These notes follow a nanobody, a single-domain antibody fragment, designed against glutamine cyclotransferase from Mucilaginibacter; the target chain used here may be only one domain of the protein. Both the structures and the verdicts on binding came from computation, not from the bench. Residues are numbered sequentially along each chain.

Target sequence: MSQMSYKVMMGNGTEQMIRFDPAEFKNLKVWNVSFDNGQKAMLYKLGNEWMQHNESELDSNSLLTIGKQIDHSLTEG

Starting binder sequence: QVQLVESGGGLVQAEGSLRLSCLVSGDSFSFAILGWYRQAPGKQREFVARIVDGYGPRYADSVRGRFTISKDNSKKTLYLQMGSLQPEDTAVYYCRLQFSGDYWGQGTQVTVSS

Predicted structure:
Amino acid sequence: MSQMSYKVMMGNGTEQMIRFDPAEFKNLKVWNVSFDNGQKAMLYKLGNEWMQHNESELDSNSLLTIGKQIDHSLTEG
Amino acid sequence: QVQLVESGGGLVQAEGSLRLSCLVSGDSFSFAILGWYRQAPGKQREFVARIVDGYGPRYADSVRGRFTISKDNSKKTLYLQMGSLQPEDTAVYYCRLQFSGDYWGQGTQVTVSS
Repeated sequence: MSQMSYKVMMGNGTEQMIRFDPAEFKNLKVWNVSFDNGQKAMLYKLGNEWMQHNESELDSNSLLTIGKQIDHSLTEG
Repeated sequence: QVQLVESGGGLVQAEGSLRLSCLVSGDSFSFAILGWYRQAPGKQREFVARIVDGYGPRYADSVRGRFTISKDNSKKTLYLQMGSLQPEDTAVYYCRLQFSGDYWGQGTQVTVSS
């Protein structure tokens, strides 16, 4: 059975399919995000704010949209 | 390597109860997305319940109010308490762990007789 993919609208107006996976990086819980185009990002939550480990890879709008999708998927299922 | 072993399945009468367990080997249990899925004969595997730290538990509509997912981090064990069981709950139940990958157990059969 394959991992669930989610459709998100990126900051540049394009749609991407993402998968996300919890992991640990330097003793912190992180979310590894994989895109269908081969791109990857590592996200984490500080309080209620989503952050990315490598800020140069995602614009602010894409980061927020992806973070909201993770929250929605884990809250709503 | 992560291994998941389900137990606790069996034959139970309708309206009965059953508790499933999933023992997880590995160091990642506490941070993982942990879930139960089920597959009835001739049907696709379907979501049952999920637990992950930082979010409340989530249930499929068909089991909400009857099933309770929980975990014990010290025992690295995921549980599914199933109550008010109906024949439609008959399926093989699988536990799932998502942490740096996606891992499935071999499943445990639950059969609910009328």

The starting design sat on the target with all three of its variable loops. In CDR1, the binder's F31 packed on the target's E24, and I33 packed on P22, W31 and L74. In CDR2, V52 and Y55 packed on L74, with Y55 also hydrogen-bonded to D71, while R50 and R58 reached backbone positions at L74 and E76. In CDR3, F99 covered P22, A23 and E24, and the backbones of S100 and G101 bonded to the strand at D21 and P22. This was the first incumbent. Each mutant below was compared with the incumbent of its moment.

### V52→I

V52, in the binder's CDR2, packed on the target's L74. The mutation added a little bulk but kept the side chain greasy. Binding after V52→I was predicted to be about the same, so the incumbent stayed. I52 still packed on L74 and also met W31, while F31 lost its modelled packing on E24. Similar size and greasiness probably explain the small effect.

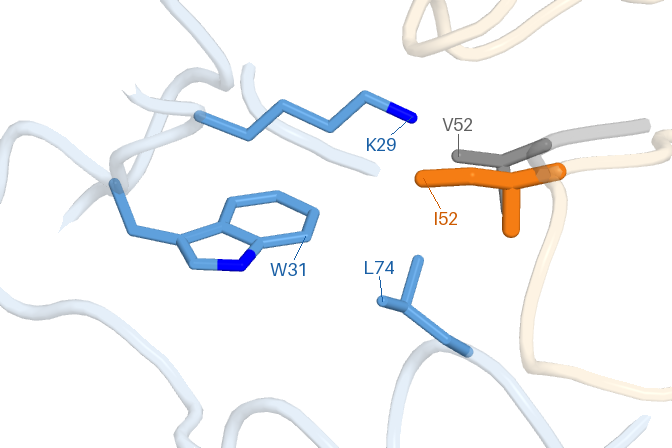
V52→I in close-up, old side chain gray, new one orange, and the target's K29, W31 and L74 blue. Dashes in these pictures mark polar contacts in a single prediction; the text follows the consensus of the predictions, so the two can differ.

### V52→A + Q98→Y

This mutant shortened V52, which packed on the target's L74, and put an aromatic ring in place of Q98, a CDR3 residue only grazing Q3, D21 and P22. Given V52→A + Q98→Y, the model would expect binding that is diminished, and the incumbent stayed. Neither new side chain was placed with confidence. Alanine offers less surface to L74, which may have contributed, but the two mutations were not separated.

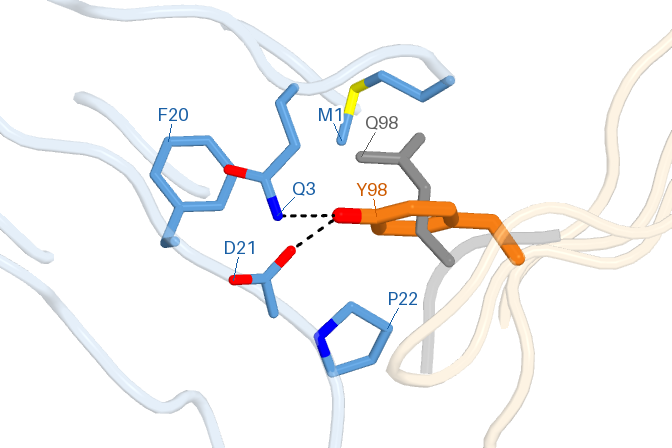
Q98→Y in close-up, with the target's M1, Q3, F20, D21 and P22.

### I33→T + Y55→V

Here I33, which packed on the target's P22, W31 and L74, became a smaller, more polar residue. Y55, which packed on D71 and L74 and hydrogen-bonded to D71, became valine. Owing to I33→T + Y55→V, the complex was predicted to weaken greatly; the incumbent stayed. The model gave no reliable position for either replacement. Valine cannot make tyrosine's side-chain hydrogen bond, a likely part of the loss, though the shares of the two mutations are unknown.

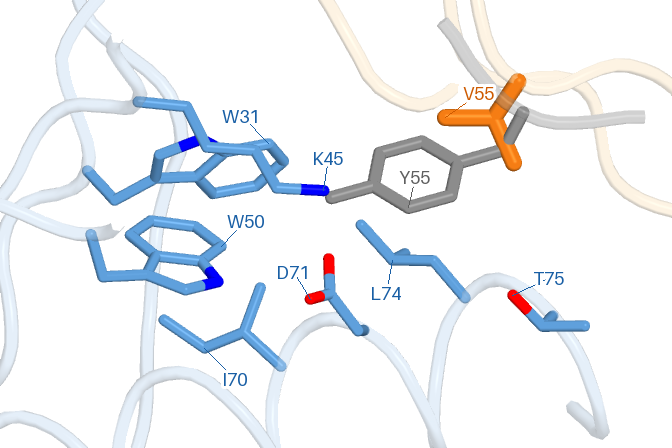
Y55→V laid onto the earlier design's pose, with the target's W31, K45, W50, I70, D71, L74 and T75.

### R50→M + R58→I

Both mutations removed a positive charge from CDR2. R50 packed on the target's L74 and bonded to its backbone; R58 packed on E76 and G77 and bonded to the backbone of E76. Binding after R50→M + R58→I was predicted to be weaker, and the incumbent was kept. The new contacts could not be read with confidence. Losing positive charge near the acidic E76 is a plausible cause, but this mutant cannot say which position mattered.

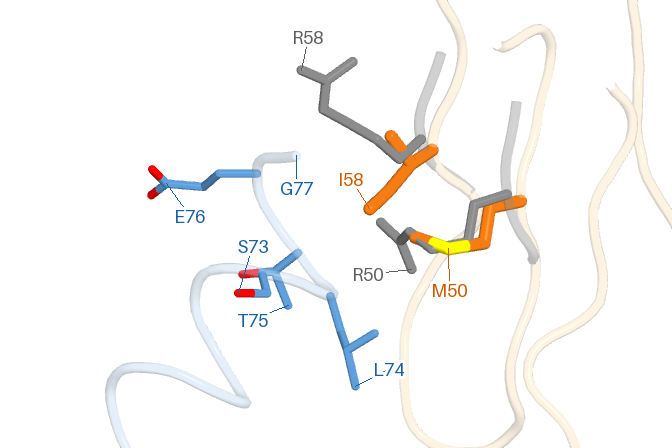
R50→M and R58→I in close-up, with the target's S73, L74, T75, E76 and G77.

### Y55→F + S100→A

Y55 again packed on the target's D71 and L74 and bonded to D71; this time it lost only its hydroxyl. S100, in CDR3, used its backbone to bond with D21 and P22, and lost its hydroxyl too. Given Y55→F + S100→A, the model would expect binding that is diminished, so the incumbent held. Neither substitute had a dependable pose. The missing tyrosine hydroxyl, and with it the bond to D71, may be to blame, but S100→A cannot be excluded.

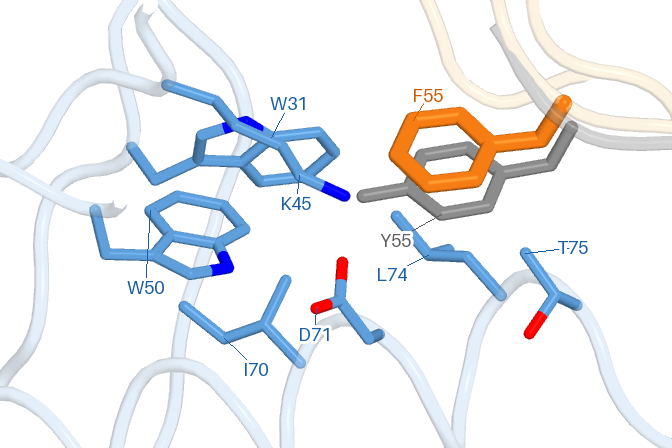
Y55→F in close-up, with the target's W31, K45, W50, I70, D71, L74 and T75.

### R58→E

This single mutation reversed the charge of R58, which packed on the target's E76 and G77 and bonded to the backbone of E76. Owing to R58→E, the complex was predicted to weaken, and the incumbent remained. The placement of E58 was uncertain. The likely reason is charge: a glutamate here would bring a second negative group toward E76.

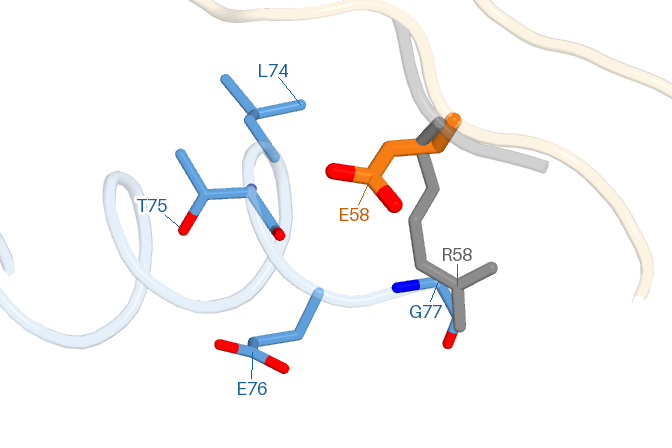
R58→E in close-up, with the target's L74, T75, E76 and G77.

### R58→K + D102→I

The next mutant kept the positive charge at 58, where arginine had packed on the target's E76 and G77 and bonded to the backbone of E76. It also replaced D102, a CDR3 residue lying lightly against M1, S2 and Q3, with a greasy one. Binding after R58→K + D102→I was predicted to be stronger, and both mutations were carried forward. K58 packed on E76, and I102 packed on Q3. Elsewhere Q98 gained packing on P22 and hydrogen bonds to D21 and the backbone of F20, while F31 lost E24. Lysine's charge suits E76, but the gain cannot be divided between the two mutations.

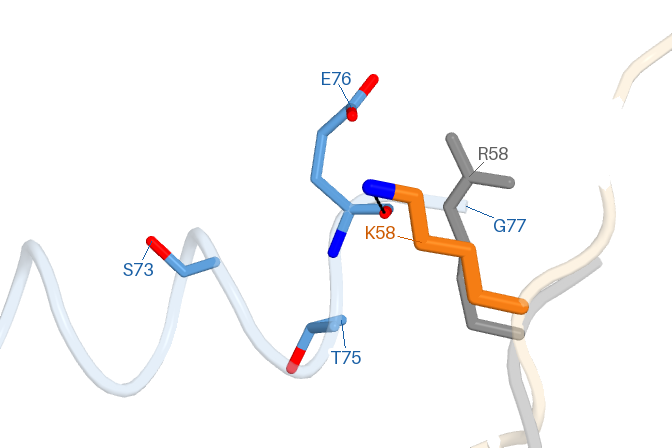
R58→K in close-up, with the target's S73, T75, E76 and G77.

### S100→D

S100 bonded to the target's D21 and P22 through its backbone. The mutation gave it a negative side chain. Given S100→D, the model would expect binding that is essentially unaltered, and the incumbent stayed. The backbone bonds survived, F31 regained E24, and R96 lost a bond to the backbone of S2. D100 also sat near D21, a like charge; the preserved backbone bonds may have offset that cost.

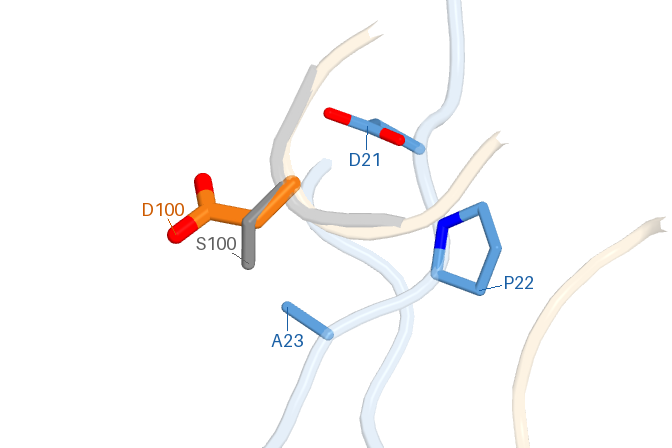
S100→D in close-up, with the target's D21, P22 and A23.

### R50→S

In the incumbent, R50 now made only slight contact with the target's S73 and L74. Serine is shorter and uncharged. Owing to R50→S, the complex was predicted to strengthen, and the mutation was carried forward. S50 itself held no lasting contact. Instead, K58 gained a bond to the backbone of S73, F31 packed on E24 and R45 on M1, while R96 lost its bond at S2. A smaller residue at 50 may have left more room for its neighbours.

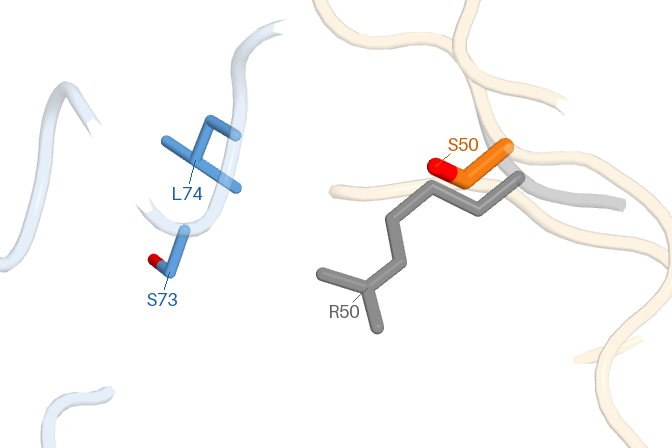
R50→S in close-up, with the target's S73 and L74.

### Y55→N + G101→R

Y55 still packed on the target's D71 and L74 and bonded to D71; asparagine is smaller and not aromatic. G101 bonded to D21 through its backbone, and arginine brought a long, charged side chain there. Binding after Y55→N + G101→R was predicted to be much weaker, so the incumbent stayed. Both new residues were poorly resolved in the model. Lost aromatic surface at 55 and added bulk at 101 are each plausible causes, not separable here.

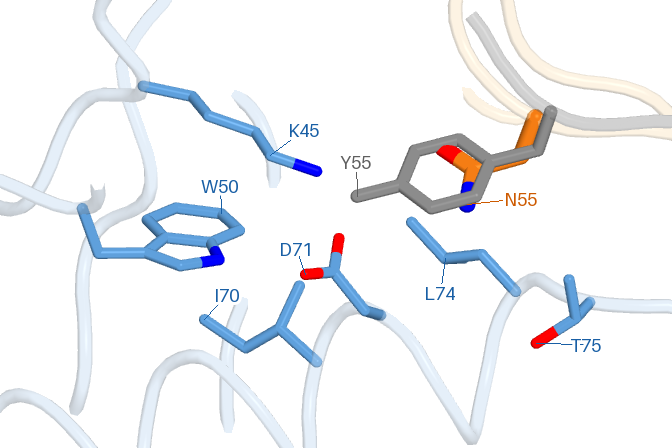
Y55→N in close-up, with the target's K45, W50, I70, D71, L74 and T75.

### F31→Y + F99→L

F31 packed on the target's E24 and K29, and its backbone bonded to K29; the mutation added a hydroxyl. F99 packed on P22, A23 and E24, and leucine kept it greasy without the ring. Given F31→Y + F99→L, the model would expect binding that is improved, and both were carried forward. Y31 kept its contacts, added L28, and its side chain bonded to the backbone of N27. L99 kept P22 and A23 but let go of E24. The added polar group at 31 may have helped, though F99→L came with it.

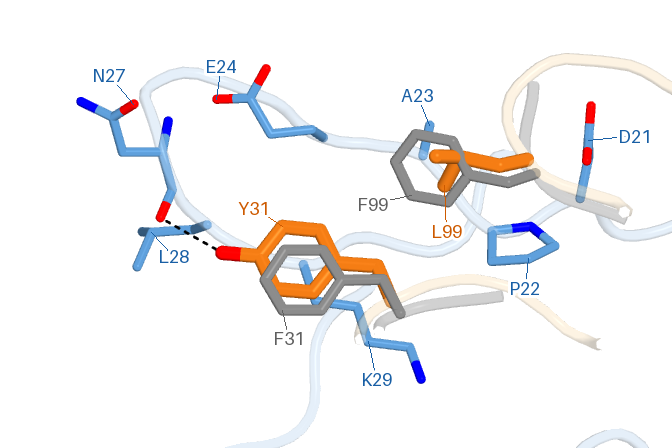
F31→Y and F99→L in close-up, with the target's D21, P22, A23, E24, N27, L28 and K29.

### L99→Y + S100→Y

L99 packed on the target's P22 and A23; S100 bonded to D21 and P22 through its backbone. This mutant placed two large aromatic residues side by side. Owing to L99→Y + S100→Y, the complex was predicted to weaken greatly, and the incumbent stayed. Yet Y99 kept P22 and A23, and Y100 kept its backbone bonds while adding A23 and the backbone of E24. K58 lost its packing on L74 and T75, and Y31 lost L28. Those losses seem too small to explain so large a drop.

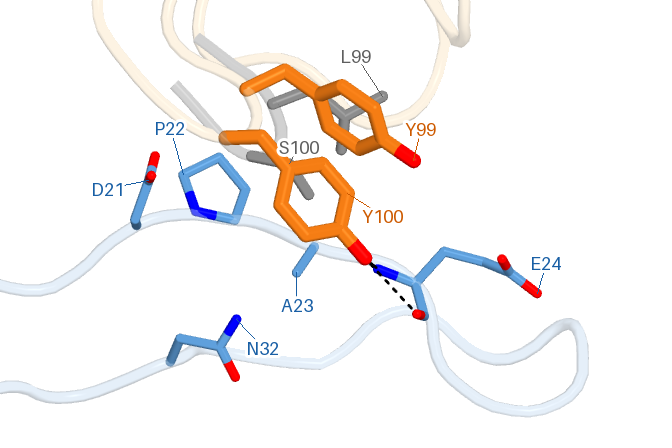
L99→Y and S100→Y in close-up, with the target's D21, P22, A23, E24 and N32.

### I33→V + I102→K

I33 packed on the target's P22, W31 and L74, and valine trimmed it slightly. I102 packed on Q3, and lysine made it charged. Binding after I33→V + I102→K was predicted to be much weaker; the incumbent stayed. Neither residue settled into a trustworthy position. Less greasy surface at 33 could matter, but so could the charge at 102.

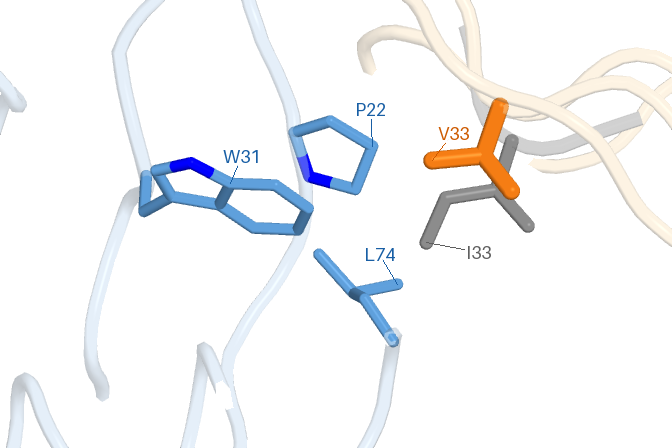
I33→V in close-up, with the target's P22, W31 and L74.

### R96→L

R96, in CDR3, made only faint contact with the target's S2. The single mutation removed its charge. Given R96→L, the model would expect binding that is greatly diminished, so the incumbent stayed. L96 had no secure pose, and the slight contact with S2 does not account for the size of the effect.

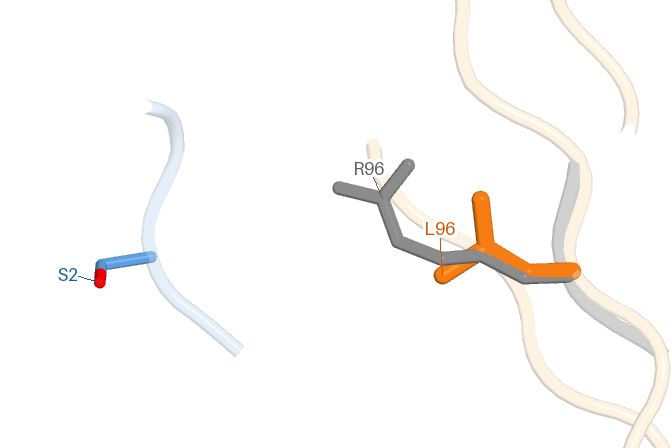
R96→L laid onto the earlier design's pose, with the target's S2.

### Y59→F + L99→N

Y59, in CDR2, bonded to the target's E76 through its backbone, and L99 packed on P22 and A23. One mutation removed a hydroxyl; the other turned a greasy residue polar. Owing to Y59→F + L99→N, the complex was predicted to weaken greatly, and the incumbent stayed. F59 kept its backbone bond, but N99 only brushed D21 and P22. Y31 moved onto P22 and A23, giving up L28 and its bonds to N27 and K29. Asparagine's polarity probably suits P22 and A23 poorly, though Y59→F may also have contributed.

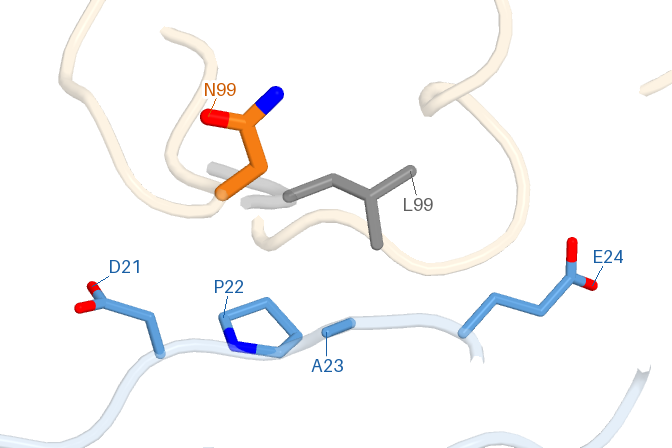
L99→N in close-up, with the target's D21, P22, A23 and E24.

### I33→A + Y59→H

I33 packed on the target's P22, W31 and L74, and alanine removed most of that side chain. Y59 bonded to E76 through its backbone and became histidine. Binding after I33→A + Y59→H was predicted to be much weaker, leaving the incumbent in place. The model was unsure of both replacements. Alanine's small size would leave less greasy contact, a likely but unisolated cause.

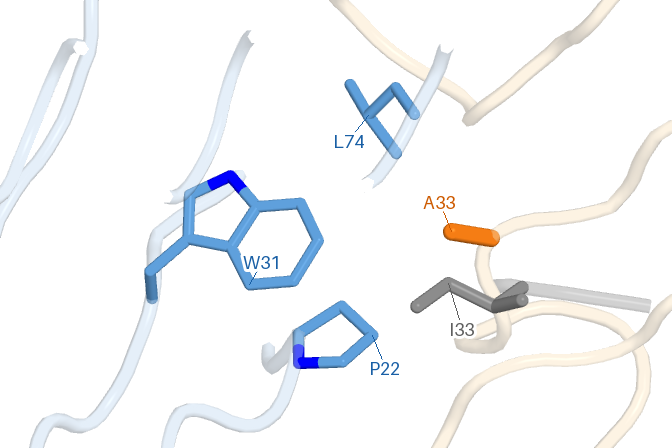
I33→A in close-up, with the target's P22, W31 and L74.

### Y55→F + K58→N

Y55 packed on the target's D71 and L74 and bonded to D71. K58 packed on L74, T75 and E76 and bonded to the backbone of S73. Given Y55→F + K58→N, the model would expect binding that is greatly diminished, and the incumbent stayed. F55 kept its packing but lost the bond to D71; N58 merely skimmed S73 and T75. Losing a hydroxyl at 55 and a positive charge at 58 probably both cost something, in unknown shares.

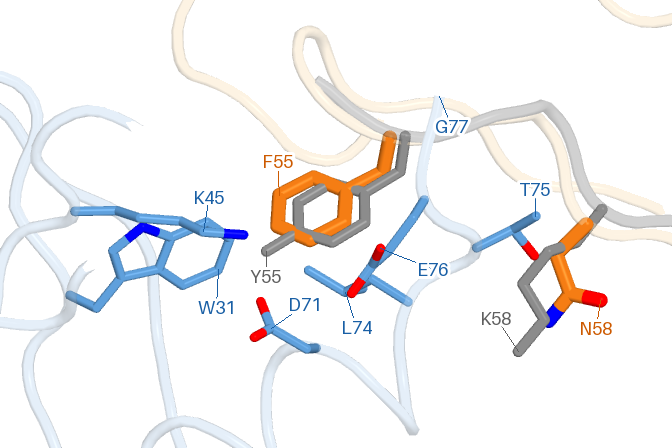
Y55→F and K58→N in close-up, with the target's W31, K45, D71, L74, T75, E76 and G77.

### The best design

The last incumbent was the best overall. It carried F31→Y, R50→S, R58→K, F99→L and D102→I, and was predicted to bind far more strongly than the starting design.

Final binder sequence: QVQLVESGGGLVQAEGSLRLSCLVSGDSFSYAILGWYRQAPGKQREFVASIVDGYGPKYADSVRGRFTISKDNSKKTLYLQMGSLQPEDTAVYYCRLQLSGIYWGQGTQVTVSS

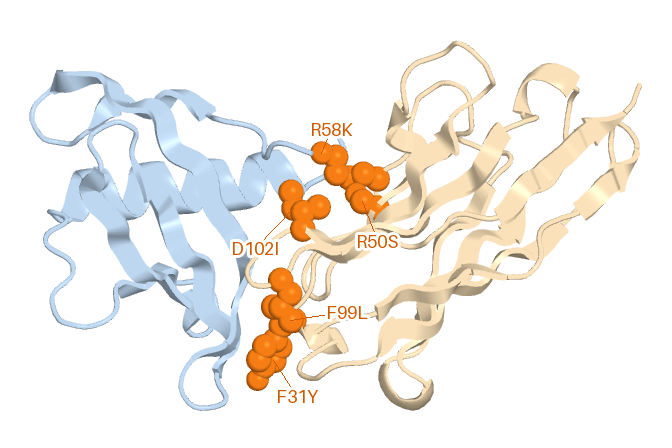
The whole final complex, target pale blue and binder pale orange, with side chains that differ from the start as orange spheres.

### What this target wants from a binder

The predictions favor a greasy centre. Isoleucine at 33 faced the target's P22, W31 and L74, and every mutant that replaced it fell well short, though always with a second mutation. Position 52 tolerated valine or isoleucine against L74; alanine appeared only in a weaker pair. At 99, a greasy residue suited P22 and A23, and asparagine looked unsuitable.

Around that centre, the predictions favor matched polar groups. Tyrosine at 55 packed on L74 and bonded to D71; valine, phenylalanine and asparagine all appeared in weaker mutants, never alone. Position 58 wants a positive charge near E76, and glutamate there was unfavorable by itself. Tyrosine at 31 and isoleucine at 102 came in with improved pairs, so their own shares remain open.

At 100 and 101, the backbone bonds to the D21 and P22 strand deserve protection: aspartate at 100 was tolerated, but bulky residues at either position appeared only in much weaker pairs. Serine was favored over arginine at 50, whereas R96 is best left alone, even though its contacts do not show why.